The starting design is a 71-residue minibinder that lays its second and third helices against a largely helical face of the target, a RiboL-PSP-HEPN domain-containing protein from Burkholderiaceae.

Target sequence: MSERASVVLLFWTYFESRMNRLVRLGLRPLPENVQKDLSIRYDSVTSHMKQLYQILFGVKYLDDLIAVGAENIGGHLARVQDARNRFVHGDPEALSDALVEEVVRNLKAEHDAWIAVFNRRISMMGPSR

Starting design: SKVVEEIKKEAKEKGMNNSQTYELIIKKFKEEIKRKLDADGDGKNDEKVESELFELLVELIALLVELKRQE

In silico complex, binder last:
């Protein structure tokens, strides 16, 4: 496994964990059988960002990025996801040096955007949720 | 950090090449994520845990770059 692929995989592992935490926040108030069914049905990062996020919050994750002023991070994530998918389908050039530089350059901004979305969703749930 | 030192120790003890060490780094990061989330339970320290995981991510990326430079 190359250093470039490892940077992207390490970032994506981190992002997957954070999306799990966000959707868990929205799942927590639901009956346990519904939480289990949704978690089994939607078990990928993509489904957490889109279908599951929309079920739980009424919008997609990328829409919440816009709401906190981080639309550029939404574009960044889409580019990383596309490149990772192309690499998995056998395109060794998909994980370019430019993409790896973009990932490293955006680590802090992406972290801050996720925090902003998470805090916004906490504030909308009210006390004791 | 302890995670970085554990990775370096295991890689040295097992005579790992860079490719094997990269896989170990990803594995150890997944384990540390799980450990910290299990310890946090109901998410009372969400921002603190997230800051710690972010700092670890940055450290692990730095380790990847250093290992590549030494090739």
């Amino acid at each position: 496994m190359s250093e470039r692929a490892s940077v992207v995989l390490l970032f994506w592992t981190y992002f997957e964990s954070r999306m799990n935490r966000l959707v868990r926040l929205g799942l927590r108030p639901l009956p346990e059988n519904v939480q289990k069914d949704l978690s089994i049905r939607y078990d990928s990062v993509t489904s957490h960002m889109k279908q599951l996020y929309q079920i739980l919050f009424g919008v997609k994750y990328l829409d919440d990025l816009i709401a906190v002023g981080a639309e550029n991070i939404g574009g960044h994530l889409a580019r990383v996801q596309d490149a990772r998918n192309r690499f998995v389908h056998g395109d060794p050039e998909a994980l370019s040096d430019a993409l790896v530089e973009e990932v490293v350059r955006n680590l802090k901004a992406e972290h801050d955007a996720w925090i902003a979305v998470f805090n916004r969703r906490i504030s909308m749930m009210g006390p004791s949720r | 950090s302890k995670v970085v030192e554990e990775i370096k120790k295991e890689a040295k003890e097992k005579g790992m090449n860079n490719s094997q060490t990269y896989e170990l780094i990803i594995k150890k990061f997944k384990e540390e994520i799980k450990r910290k989330l299990d310890a946090d339970g109901d998410g009372k320290n969400d921002e603190k845990v997230e800051s710690e995981l972010f700092e670890l991510l940055v450290e692990l990326i730095a380790l990847l770059v250093e290992l590549k430079r030494q090739e």

In the middle of the interface, binder Phe29 and Leu57 cover the target's Leu10 and Tyr14. At one end, binder Tyr22 rests on the target's N-terminus; at the other, binder Asp40, Asp46 and Glu50 pair with target Arg21. The structures and outcomes described here all come from computation and have not been checked by experiment. Each trial mutates the template, meaning the best design so far, and is judged against it.

## Trial 1: K68M

Binder Lys68, late in helix 3, lies against target Glu3. K68M is a large predicted loss for binding. Methionine still reaches Glu3, though binder Tyr22 slips off target Met1. Since the local contact survives, what is missed is probably the positive charge beside the glutamate.

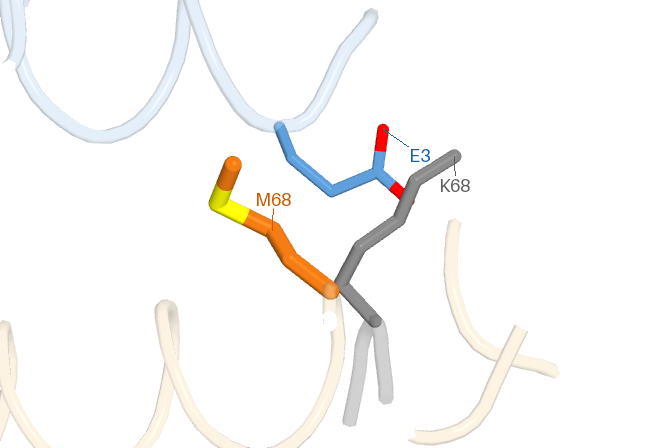
K68M beside target Glu3, with the old side chain in gray, the new one in orange and the target in blue. These views use one predicted model apiece and draw its polar contacts as dashes; some don't hold up in repeat predictions, and the text doesn't count them.

## Trial 2: E47M

Glu47, early in binder helix 3, touches target Ile115 and hydrogen-bonds to Asn119. As far as modelled binding goes, E47M is neutral. Methionine gives up the hydrogen bond and spreads over target Trp114, Ile115 and Phe118, apparently an even trade. The template keeps its glutamate.

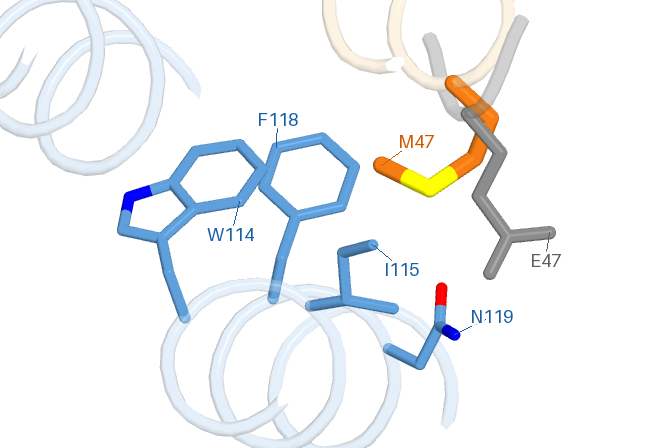
E47M with target Trp114, Ile115, Phe118 and Asn119.

## Trial 3: L37V

Leu37, in binder helix 2, leans on target Arg21. L37V is expected to leave binding as is. The shorter valine only grazes target Ser17, Arg21 and Arg24. Either the leucine contributes little, or new contacts nearby, such as binder Val49 on Arg21, make up for it.

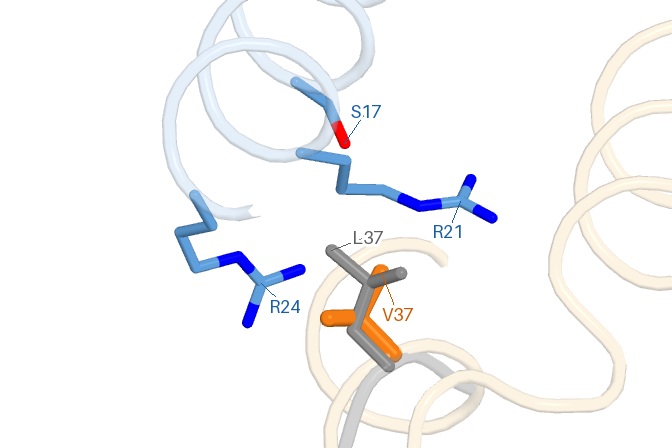
L37V with target Ser17, Arg21 and Arg24.

## Trial 4: I33L

A turn earlier, binder Ile33 sits on target Ser17. I33L is binding-neutral in the prediction. Leucine adds target Thr13 and Tyr14, while binder Asp46 loses its salt bridge to Arg21. The site seems to accept either branching pattern in a hydrophobic side chain of this size.

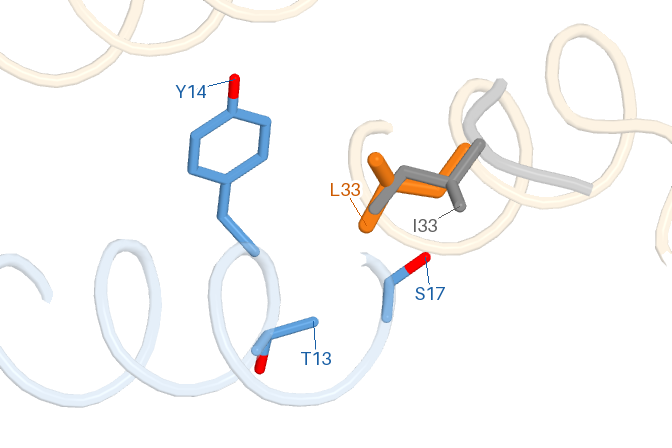
I33L with target Thr13, Tyr14 and Ser17.

## Trial 5: F54G

Phe54, in binder helix 3, nestles among target Tyr14, Leu107, Lys108 and His111. For predicted binding, F54G is severely detrimental. Glycine hardly reaches Tyr14 and His111, and binder Glu50 and Leu60 also lose packing. Removing the ring probably leaves a cavity, and glycine's flexibility may loosen the helix too.

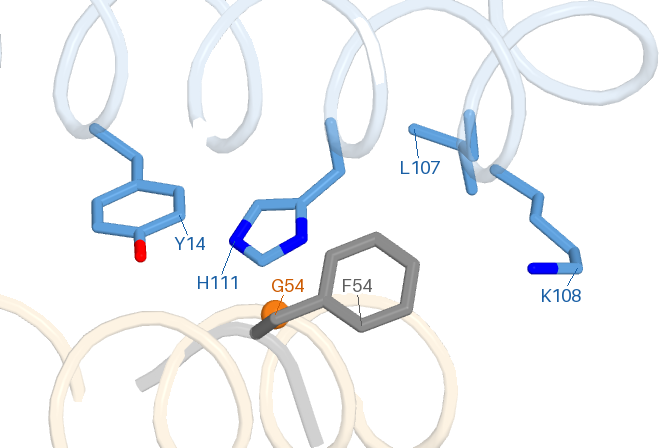
F54G with target Tyr14, Leu107, Lys108 and His111.

## Trial 6: F54V/L64G

Here the same phenylalanine changes together with binder Leu64, which covers target Ser6 and Val7. F54V/L64G is expected to weaken binding greatly. Valine keeps target Tyr14 and His111 but loses Leu107 and Lys108, and glycine merely brushes Glu3. Both mutations strip nonpolar surface from helix 3, a likely cause, but their shares cannot be separated.

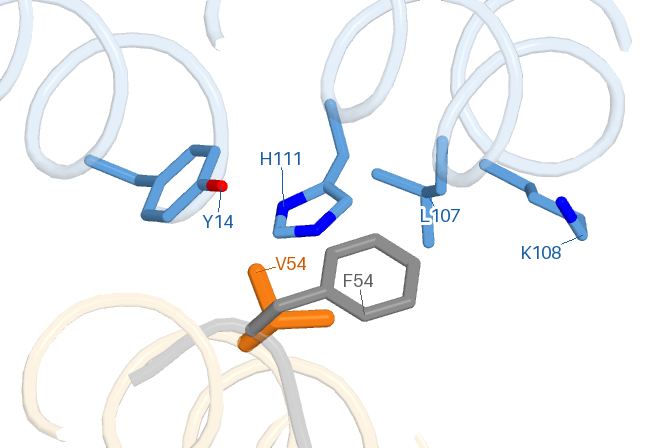
F54V with target Tyr14, Leu107, Lys108 and His111.

## Trial 7: I33K

Binder Ile33, on target Ser17, now becomes lysine. I33K is a large loss for computed binding. The lysine touches target Thr13 and Ser17, hydrogen-bonds to the Thr13 backbone and forms a salt bridge with Glu16, while binder Ile25 loses target Leu10. Given that leucine is tolerated, the new polar bonds may fail to repay the cost of partly burying a charge.

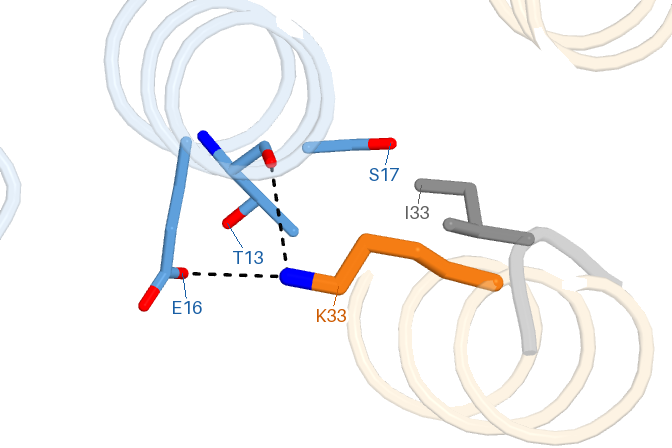
I33K with target Thr13, Glu16 and Ser17.

## Trial 8: I26L/E50R

Ile26, in binder helix 2, touches only target Met1. Glu50, in helix 3, lies against target Arg18, Trp114 and Ile115 and forms salt bridges with Arg18 and Arg21. As far as predicted binding goes, I26L/E50R is beneficial, and it becomes the template.

Leu26 extends to target Leu9 and Leu10. Arg50 forfeits the salt bridges but keeps Trp114 and makes a backbone hydrogen bond with target Tyr14. Better hydrophobic packing by Leu26 is a plausible reason, since arginine is an awkward neighbour for other arginines, but neither mutation is tested alone.

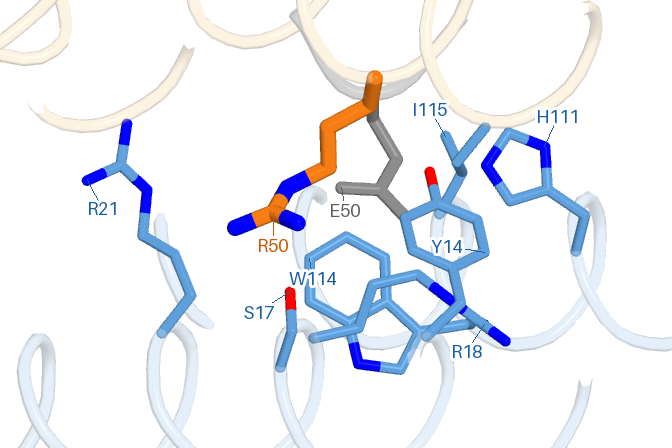
E50R with target Tyr14, Ser17, Arg18, Arg21, His111, Trp114 and Ile115.

## Trial 9: L64V

In this template, binder Leu64 contacts target Ser6, Val7 and Leu10. L64V is expected to improve binding and is carried forward. Valine sits on target Glu3 and Ser6, while binder Tyr22 regains Ser6 and binder Ile61 picks up Val7. The smaller side chain may let its neighbours settle closer to the target helix.

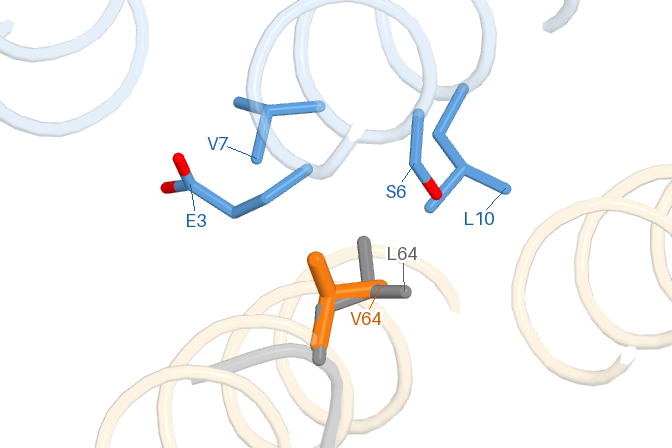
L64V with target Glu3, Ser6, Val7 and Leu10.

## Trial 10: E23R

Glu23, in binder helix 2, rests against target Met1. E23R is modelled as binding-neutral, so the template stands. Arginine makes the same contact, which suggests that the sign of the charge matters little at this edge.

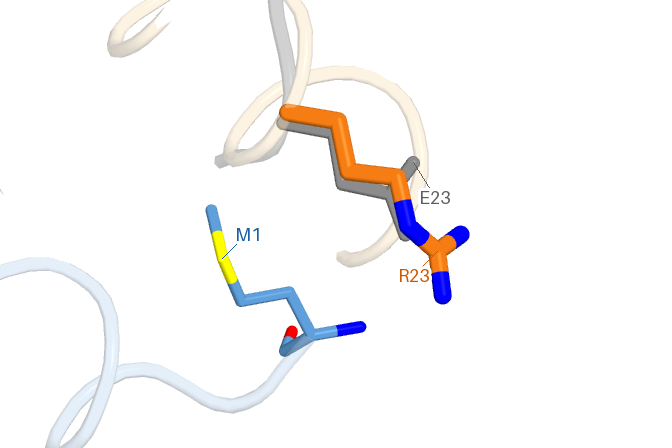
E23R with target Met1.

## Trial 11: E23A

The same binder glutamate, on target Met1, is cut back to alanine. In terms of predicted binding, E23A is neutral. Alanine scarcely reaches Met1, so the contact itself looks dispensable, as is common beside a chain terminus.

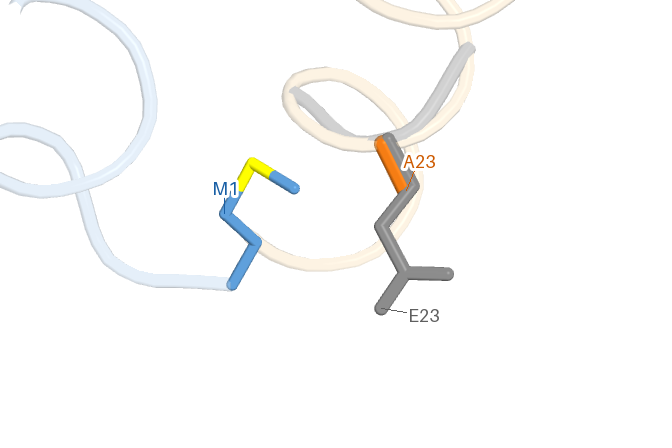
E23A with target Met1.

## Trial 12: D46A

Asp46, early in binder helix 3, touches target Phe118 and forms a salt bridge with Arg21. D46A is expected to leave binding unchanged. Alanine has no lasting contact with the target, though binder Leu57 gains target Phe11. The salt bridge may be worth little because water competes for both charges.

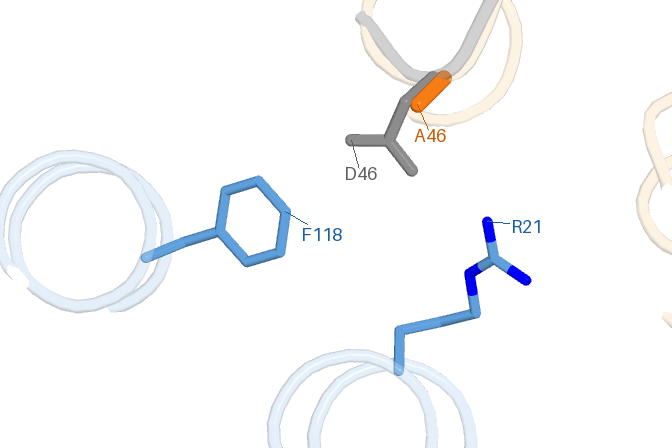
D46A with target Arg21 and Phe118.

## Trial 13: G43A

Binder Gly43, in the loop between helices 2 and 3, just skims target Arg21. G43A comes out binding-neutral in the model and is not kept. The added methyl meets target Leu25, and binder Asp40 and Asp42 gain backbone hydrogen bonds with target Arg21 and Arg28. The contacts do not explain why no benefit follows.

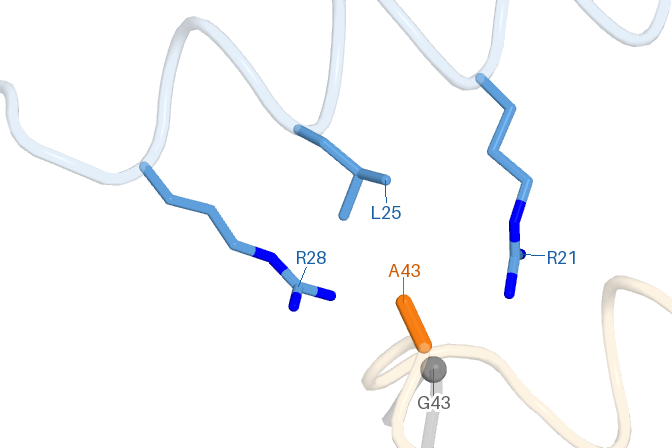
G43A with target Arg21, Leu25 and Arg28.

## Trial 14: R50F

Binder Arg50 now lies on target Trp114 and Phe118 and has its backbone hydrogen bond with Tyr14. For computed binding, R50F is beneficial, and it joins the template. Phenylalanine keeps those contacts and adds target Arg18 and Ile115. Backbone hydrogen bonds also appear from binder Leu37 and Asp40 to target Arg21, and from binder Gly41 to target Arg28. The ring probably suits this aromatic, largely nonpolar patch, and it removes a positive charge near Arg18.

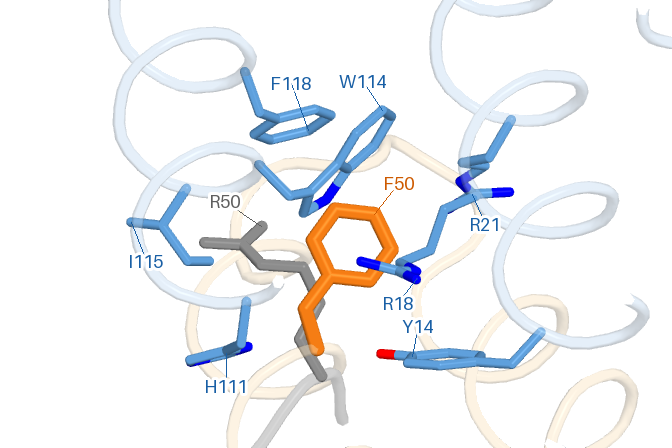
R50F with target Tyr14, Arg18, Arg21, His111, Trp114, Ile115 and Phe118.

## Trial 15: F54I

Binder Phe54 at this stage touches target Leu107, Lys108 and His111. F54I is expected to leave binding about where it is, and phenylalanine stays. Isoleucine retains only His111. Set beside the glycine and valine variants, made on an earlier template, this suggests that the position needs hydrophobic bulk but not necessarily a ring.

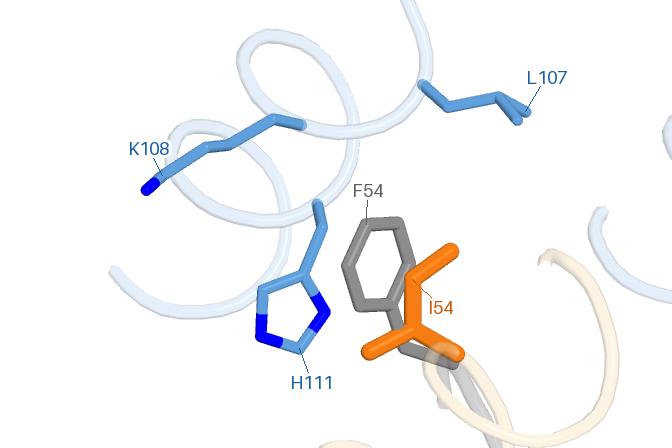
F54I with target Leu107, Lys108 and His111.

## Trial 16: S19D/D46S

Ser19, in binder helix 2, hydrogen-bonds to the backbone of target Met1, and binder Asp46 still engages target Arg21 and Phe118. S19D/D46S is predicted to be binding-neutral and is not adopted. Asp19 simply touches Met1, Ser46 keeps only Phe118, and the binder loop loses its hydrogen bonds to target Arg28. These peripheral polar bonds seem to count for little, although the mutations could offset each other.

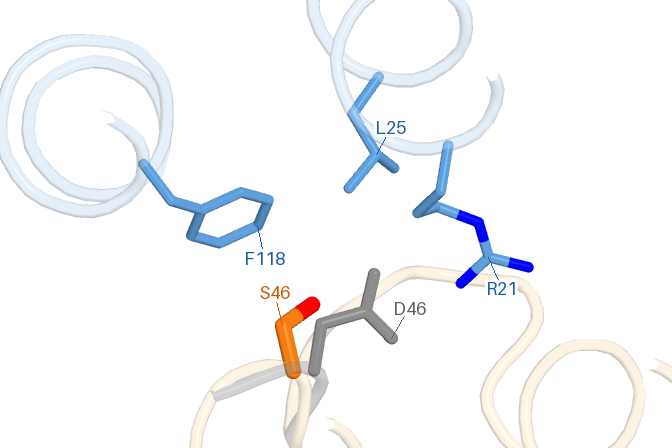
D46S with target Arg21, Leu25 and Phe118.

## The final design

The best design is the template from trial 14, I26L/E50F/L64V relative to the start, and its predicted binding is far better than the starting design's.

Final sequence: SKVVEEIKKEAKEKGMNNSQTYELILKKFKEEIKRKLDADGDGKNDEKVFSELFELLVELIALVVELKRQE

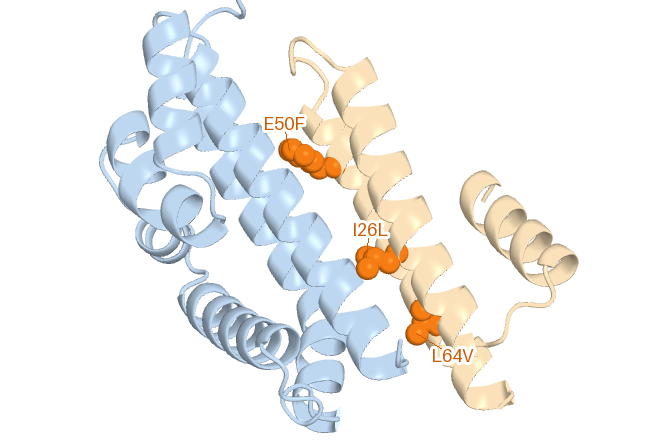
The final complex, with the target pale blue, the binder pale orange and the side chains changed by I26L/E50F/L64V as orange spheres.

## What this target wants

The predictions favor a continuous hydrophobic face running from target Val7, Leu10 and Tyr14 to Trp114, Ile115 and Phe118. On the binder, that means phenylalanine at 50, a bulky nonpolar residue at 54, isoleucine or leucine at 33, a compact valine at 64 and probably leucine at 26. Binder Phe29, Leu57 and Ile61 belong to this face but are untested.

Binder Lys68, beside target Glu3, is the charge most worth keeping, whereas positions 19, 23, 37, 43, 46 and 47 tolerate the mutations tried. The predictions argue against putting glycine into the packed face of helix 3, and against lysine at 33, even when it gains a salt bridge.